Engineer: How does a binder cover a helical surface where leucine, phenylalanine and small alanines lie among charged and amide side chains? The target is a TPR repeat-containing protein from Brachyspira.

Target sequence: MGLFEDAIKDYDRAIELDNNYFEAYCNRANAKYNLGLYKEALKDYKKALELDTTNNTVIENIKNIENKYGLK

Starting minibinder: RERRERRRRRLREIKEALKRIRPLTREQQREVERAASASGSSSSSSPSPLASFAPLALVYAEEARLIRELAELRRLLA

The predicted pose of the binder on its target:
Amino acid sequence: MGLFEDAIKDYDRAIELDNNYFEAYCNRANAKYNLGLYKEALKDYKKALELDTTNNTVIENIKNIENKYGLK
Amino acid sequence: RERRERRRRRLREIKEALKRIRPLTREQQREVERAASASGSSSSSSPSPLASFAPLALVYAEEARLIRELAELRRLLA
């Protein structure tokens, strides 16, 4: 299919091996966002925020997606 | 013994590669965020400096492979 789907598969595997992998959640969310999967991206960003509750980039990504697509 | 040393060396190599890739994915994601927040008028060819060397999809695919291998190596070395 596409390279973003391949990336998501590898992030899935990394998360299975380490479910506290902040970067894997962030970048899986980024890949999903690029595919237009906004709800799924939001879930992964929120998971990343649970791992690092003070990351401003993740906070801004969540706010932008919720505001732009009405996913509060 | 030598397997452990090869794995530790590979771990270091992956960490160094991720340092080079991370700015690319961050900058590309910011560009997408700006485009998502911009008006929908004439989103004609936007300048994508990183896209000229590595399409965004390739950068994420490469980074994902490195992160998966890093997680695997950390388990093997733990």

Analyst: It must bury the nonpolar groups while leaving the polar ones partners or water. The binder's second helix makes most of the contacts, with a few from the first. Nothing here is assayed: structures and binding effects alike are predicted by a model. Each mutant is compared with the parent, the best design so far.

Engineer: Tighter or looser binding after the binder substitution p.Arg75Gln?

Analyst: Neither, really, in the prediction. Near the end of the second helix, either side chain rests against target Leu17, so that contact apparently needs no charge. The parent stays.

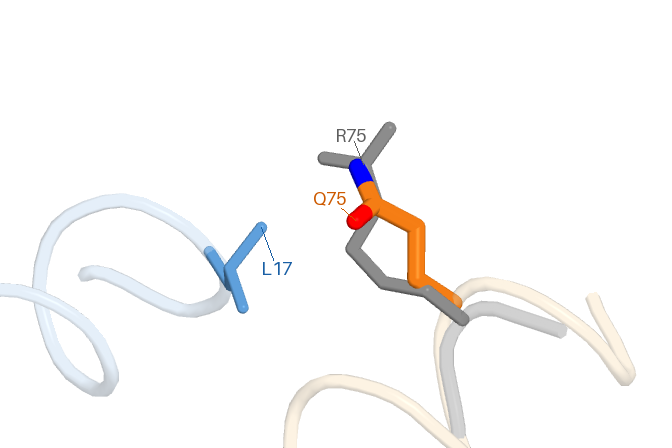
Close-up of p.Arg75Gln beside target Leu17, with the old side chain gray, the new one orange and the target blue. Here and below, any dashes link polar atoms that lie close in one sampled model; only those that persist from model to model count as bonds in the text.

Engineer: Evaluate the effect of p.Ala61Val/p.Glu63His on affinity.

Analyst: No discernible effect is predicted, and neither is kept. On the second helix, valine retains alanine's contact with target Leu3. Histidine keeps glutamate's hydrogen bond to target Tyr11, and still touches Asn27 without bonding to it.

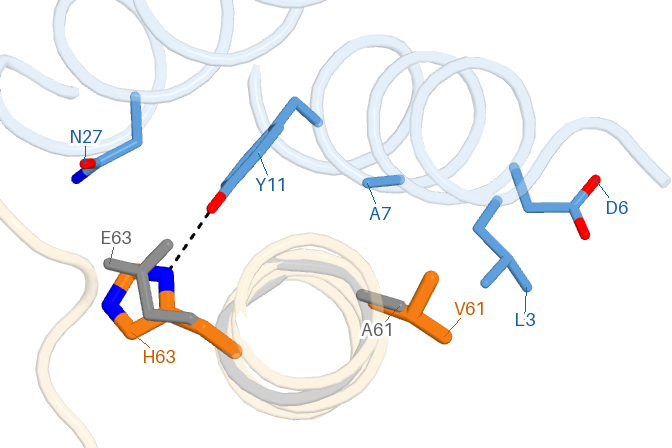
Substitutions p.Ala61Val/p.Glu63His with target Leu3, Tyr11 and Asn27.

Engineer: Identify the impact of p.Arg65His/p.Ala71Trp on binding strength.

Analyst: Predicted strength falls sharply, so both are dropped. In the parent, binder Arg65 grazes target Asp10, while binder Ala71 nestles among target Ala14, Leu17 and Tyr21. The mutant cannot be placed reliably. Tryptophan plausibly overfills that space, though the pair does not isolate it.

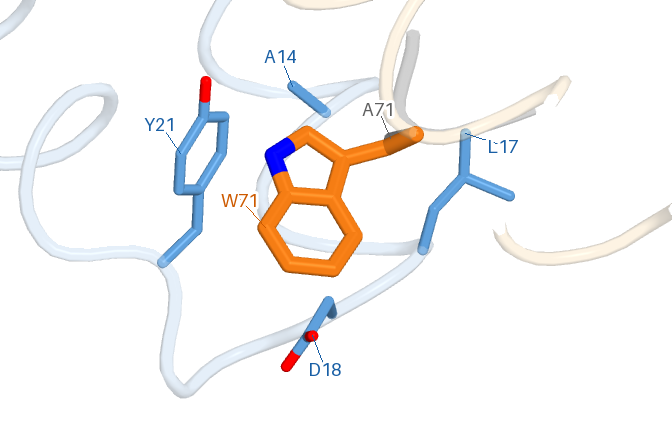
Substitution p.Ala71Trp with target Ala14, Leu17 and Tyr21.

Engineer: Is p.Thr25Leu/p.Glu63His bad news for binding?

Analyst: No, good news: predicted binding rises, and this becomes the parent. On the first helix, Leu25 brushes target Asn27, where threonine has no stable contact. Binder His63 keeps the hydrogen bond to target Tyr11 and trades the one to Asn27 for one to Glu23. Binder Ile67 also gains contact with Tyr11. Removing a carboxylate near Glu23 may help, but His63 brings no gain alongside Val61, so neither substitution earns sole credit.

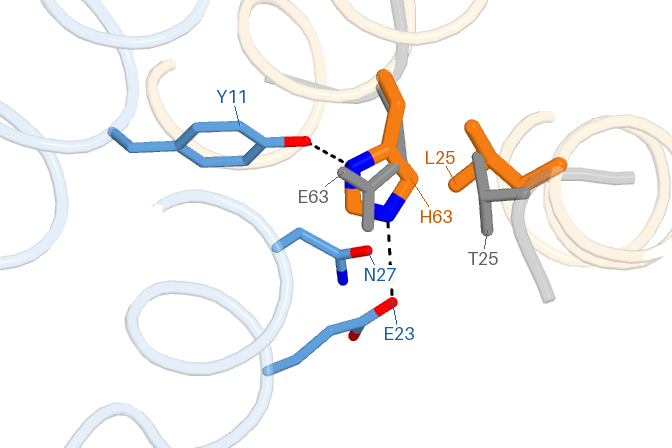
Substitutions p.Thr25Leu/p.Glu63His with target Tyr11, Glu23 and Asn27.

Engineer: Tighter or looser after p.Gln29Glu/p.Arg65His?

Analyst: Neither, as modelled, and the parent stands. Binder position 29 goes from grazing target Asn34 to hydrogen bonding with Asn30. Histidine at 65 skims target Asp10 as arginine does, and its tolerance here implicates Trp71 in the earlier loss.

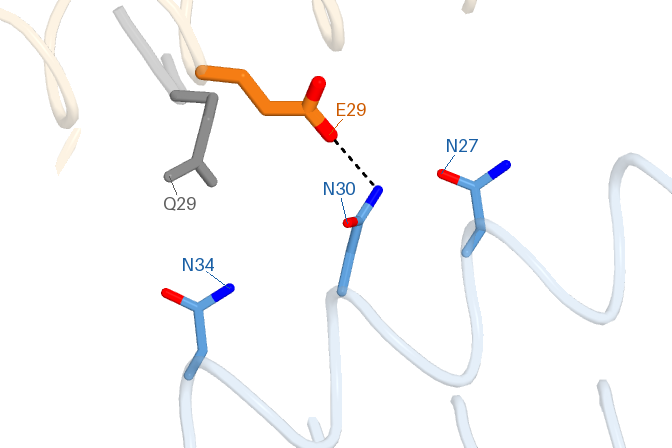
Substitution p.Gln29Glu with target Asn27, Asn30 and Asn34.

Engineer: What does p.Ala54Leu do to affinity?

Analyst: Nothing discernible in the prediction, so it is not adopted. Neither side chain at this second-helix position holds a contact with the target.

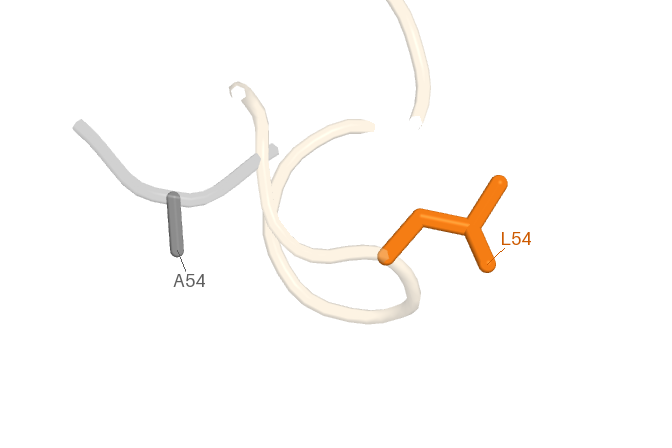
Substitution p.Ala54Leu, with the old binder laid onto the new pose.

Engineer: How does p.Ala54Leu/p.Ala78Gln affect binding strength?

Analyst: Computed strength increases, and both carry forward. Neither position 54 nor the binder's terminal residue 78 engages the target consistently, before or after. Since Leu54 alone is neutral, Gln78 or the combination seems responsible, but the contacts do not explain how.

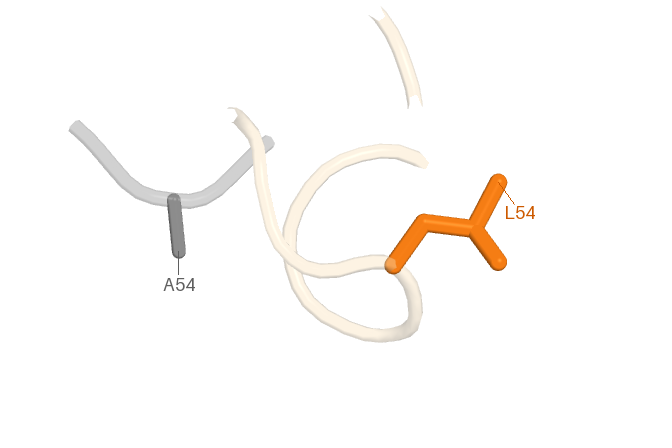
Substitution p.Ala54Leu, with the old binder superimposed on this mutant's pose.

Engineer: Does binding suffer with p.Ala64His/p.Leu70Glu?

Analyst: Yes, predicted binding suffers badly, and both are discarded. Binder Ala64 fits against target Ala7 and Tyr11. Histidine keeps those contacts and hydrogen bonds to Asp10, while binder Glu70 bonds to target Tyr21, which leucine only grazes. Binder Arg74 even gains a salt bridge to target Asp18. However, binder Ala57 loses target Leu3 and Phe4, and binder Leu58 loses Leu3. Bulk at 64 may lever the helix off that nonpolar patch, at a cost the new polar bonds cannot repay.

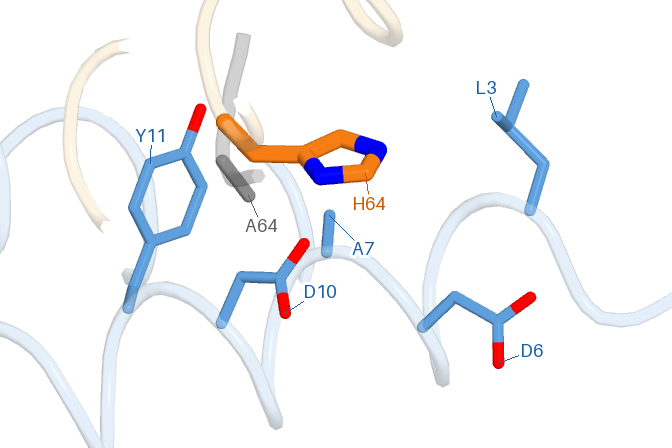
Substitution p.Ala64His with target Ala7, Asp10 and Tyr11.

Engineer: Tighter or looser with p.Phe53Thr?

Analyst: Neither is predicted, so Phe53 stays. Early in the second helix, neither the ring nor threonine has a lasting target contact in this comparison.

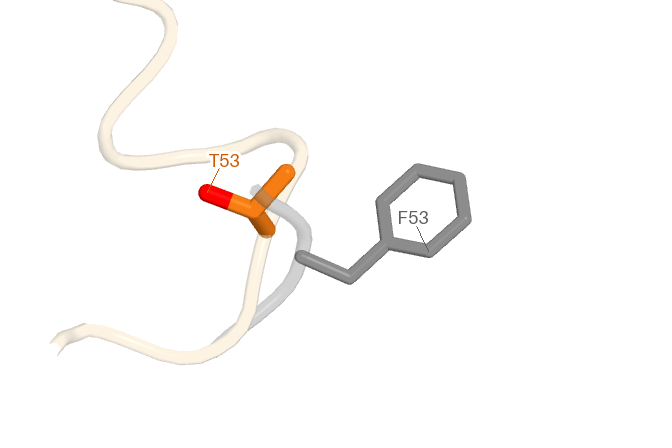
Close-up of p.Phe53Thr on the binder.

Engineer: Evaluate p.Ala57Phe/p.Glu72Gly for affinity.

Analyst: Predicted affinity decreases, and the parent stays. Phenylalanine meets target Leu3 and Phe4 as alanine does, while glycine gives up most of glutamate's contact with target Leu17. Glycine may also destabilize the second helix, but the two substitutions are not separated.

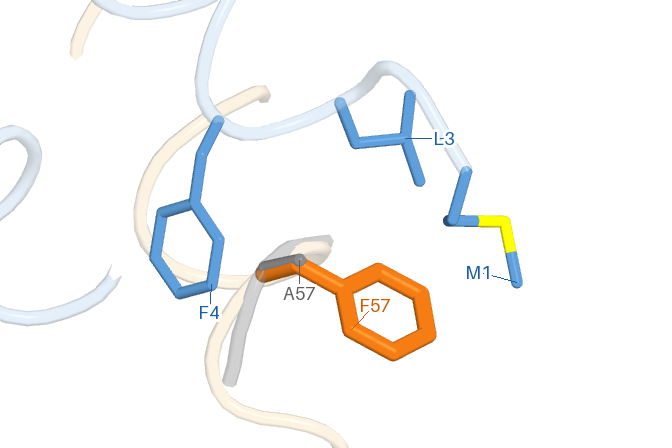
Substitution p.Ala57Phe with target Met1, Leu3 and Phe4.

Engineer: What is the impact of p.Gln29Ser/p.Leu58Ile on binding strength?

Analyst: Modelled strength is unaffected, and neither is retained. Serine loses glutamine's faint contacts with target Asn30 and Asn61, and isoleucine touches target Leu3 more lightly than leucine. Both positions appear forgiving.

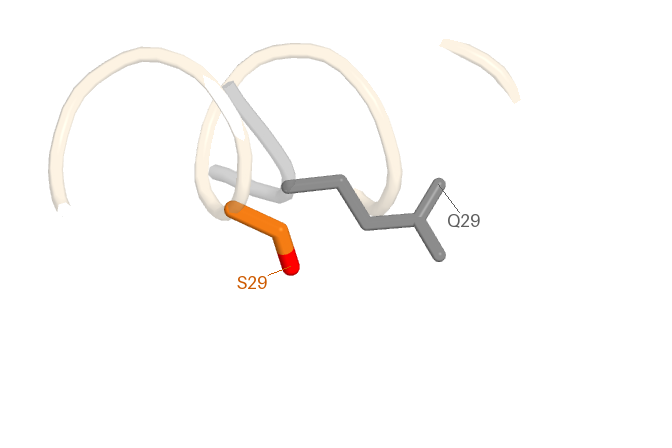
Substitution p.Gln29Ser, with the old binder overlaid on the new pose.

Engineer: Is p.Ile21Val bad news?

Analyst: No, the prediction is neutral, and Ile21 remains. Trimming this first-helix side chain costs no regular target contact, since neither version makes one.

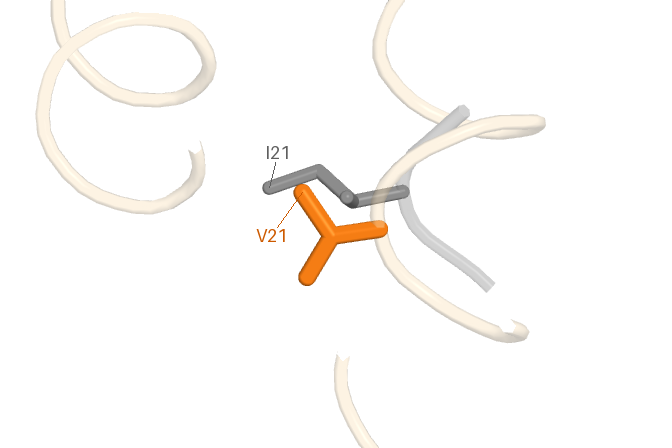
Close-up of p.Ile21Val on the binder.

Engineer: Tighter or looser after p.Ala36Lys?

Analyst: Neither, as computed, so the parent holds. Lysine reaches from the first helix to lie against target Tyr33 and hydrogen bond with it, where alanine only skims Tyr33 and Lys68. Binder Leu58 meanwhile loses target Leu3, possibly offsetting the gain.

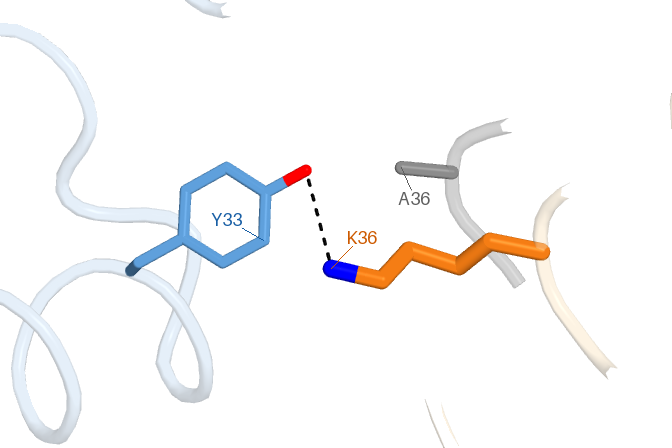
Substitution p.Ala36Lys with target Tyr33, the old binder laid onto the new pose.

Engineer: How does affinity respond to p.Val32Ile/p.Ala57Arg?

Analyst: No discernible change is expected, and neither is kept. Binder position 32 exchanges contact with target Tyr33 for a light touch on Asn34. Arginine at 57 still meets target Leu3 and Phe4, so that position apparently need not be small.

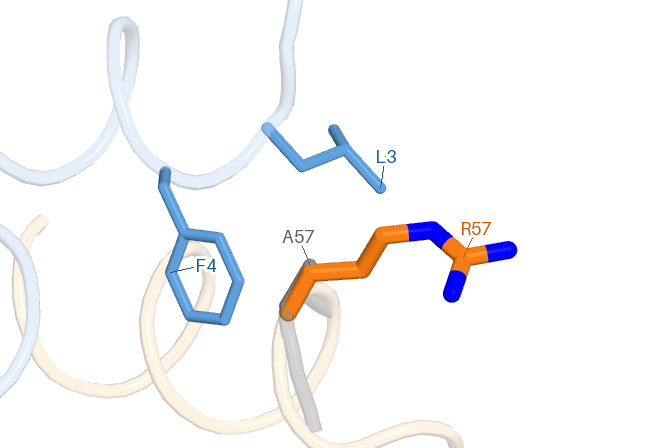
Substitution p.Ala57Arg with target Leu3 and Phe4.

Engineer: Identify the impact of p.Leu25Pro.

Analyst: Predicted binding strength decreases, so Leu25 stays. The light contact with target Asn27 disappears, and target Glu23 loses both its salt bridge with binder Arg22 and its contact with binder Ile67. Binder Arg26 now meets target Tyr33 and Asn61. Proline, lacking a backbone amide hydrogen, probably distorts the first helix.

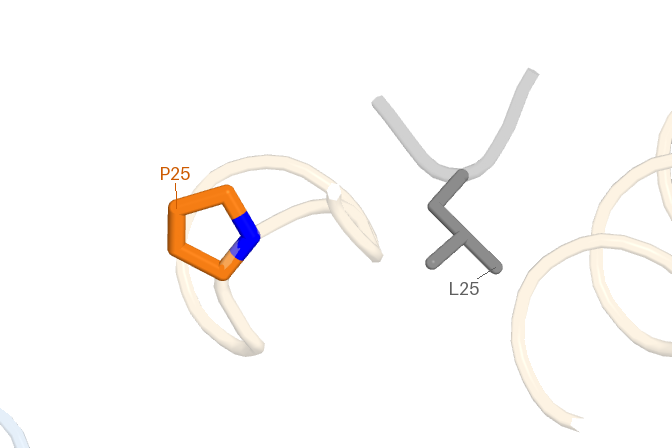
Substitution p.Leu25Pro, with the old binder superimposed on the new pose.

Engineer: Is p.Glu33Asn/p.Tyr60Trp bad news for binding?

Analyst: Yes, modelled binding suffers, and both are dropped. Binder Tyr60, on the second helix, contacts target Phe4, Asn27 and Asn30, hydrogen bonding to the last. Tryptophan adds Tyr11 and Ala31 and bonds to the Asn27 backbone instead. Binder position 33 skims target Asn61 and Asn64 either way, and Thr57 too as asparagine. The larger ring may fit awkwardly, though its effect is not isolated.

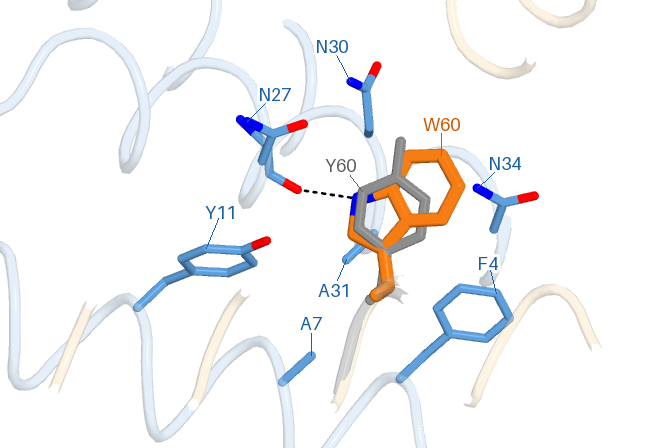
Substitution p.Tyr60Trp with target Phe4, Tyr11, Asn27, Asn30 and Ala31.

Engineer: Tighter or looser after p.Tyr60Ile?

Analyst: Neither, by prediction, and the parent is unchanged. Isoleucine keeps target Phe4 and Asn30 and gains Tyr11 and Ala31, but loses Asn27 and the hydrogen bond to Asn30. Nonpolar contact seems to compensate for the lost bond.

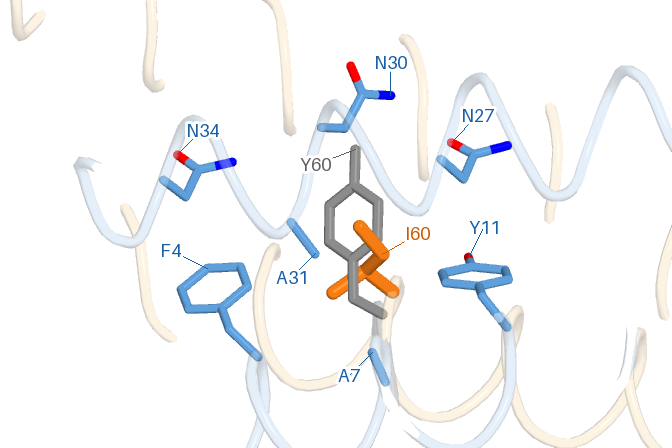
Substitution p.Tyr60Ile with target Phe4, Tyr11, Asn30 and Ala31.

Engineer: Evaluate the effect of p.Tyr60Met.

Analyst: Predicted affinity increases, making this the parent. Methionine also gives up tyrosine's hydrogen bond and lies against target Phe4, Tyr11, Asn30 and Ala31. Isoleucine has the same partners, so the difference may be shape: a flexible, unbranched chain could settle better against the two aromatic rings.

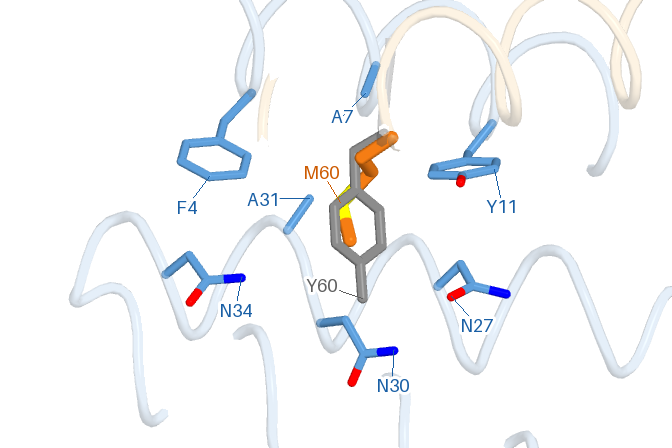
Substitution p.Tyr60Met with target Phe4, Tyr11, Asn30 and Ala31.

Engineer: Does p.Arg30Glu/p.Ser52Ala hurt binding?

Analyst: No, the predicted news is neutral, and neither carries forward. These binder positions, one on each helix, lack stable target contacts before and after, which may be why even a charge reversal passes unnoticed.

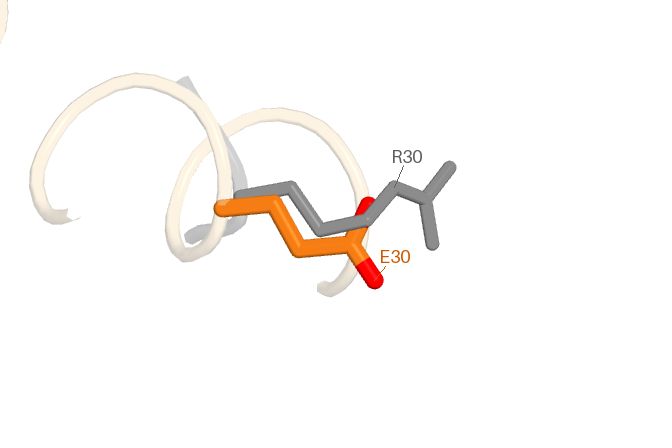
Close-up of p.Arg30Glu on the binder.

Engineer: Which design is best overall?

Analyst: The one carrying p.Thr25Leu/p.Ala54Leu/p.Tyr60Met/p.Glu63His/p.Ala78Gln. It is predicted to bind far better than the start, with a confidently modelled interface.

Final sequence: RERRERRRRRLREIKEALKRIRPLLREQQREVERAASASGSSSSSSPSPLASFLPLALVMAEHARLIRELAELRRLLQ

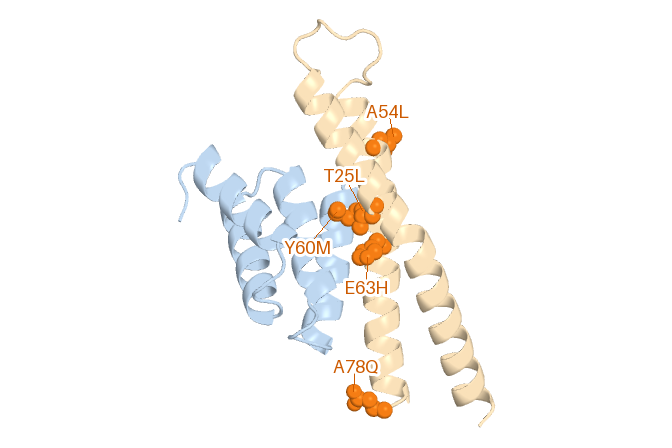
The final complex, with the target pale blue, the binder pale orange and side chains that differ from the start as orange spheres.

Engineer: What does this target want from a binder?

Analyst: The predictions favor a helix with a closely fitted nonpolar face. Binder Leu56, Ala57 and Leu58 cover the target's Leu3 and Phe4 patch, and flexible methionine fares best of the residues tried at 60. Small side chains appear preferable at binder 64, against target Ala7 and Tyr11, and at 71, against Ala14 and Leu17. Between them, binder Ile67 spans target Tyr11, Tyr21 and Glu23.

Polar partners border that face. Binder His63 hydrogen bonds to target Tyr11 and Glu23, while binder Arg22, Arg68 and Glu72 form salt bridges with target Glu23, Asp10 and Arg13, respectively.

The predictions disfavor proline at binder 25 and, from paired substitutions only, bulk at 64 or 71, tryptophan at 60 and glycine at 72. They favor preserving the central fit over adding hydrogen bonds at the edge.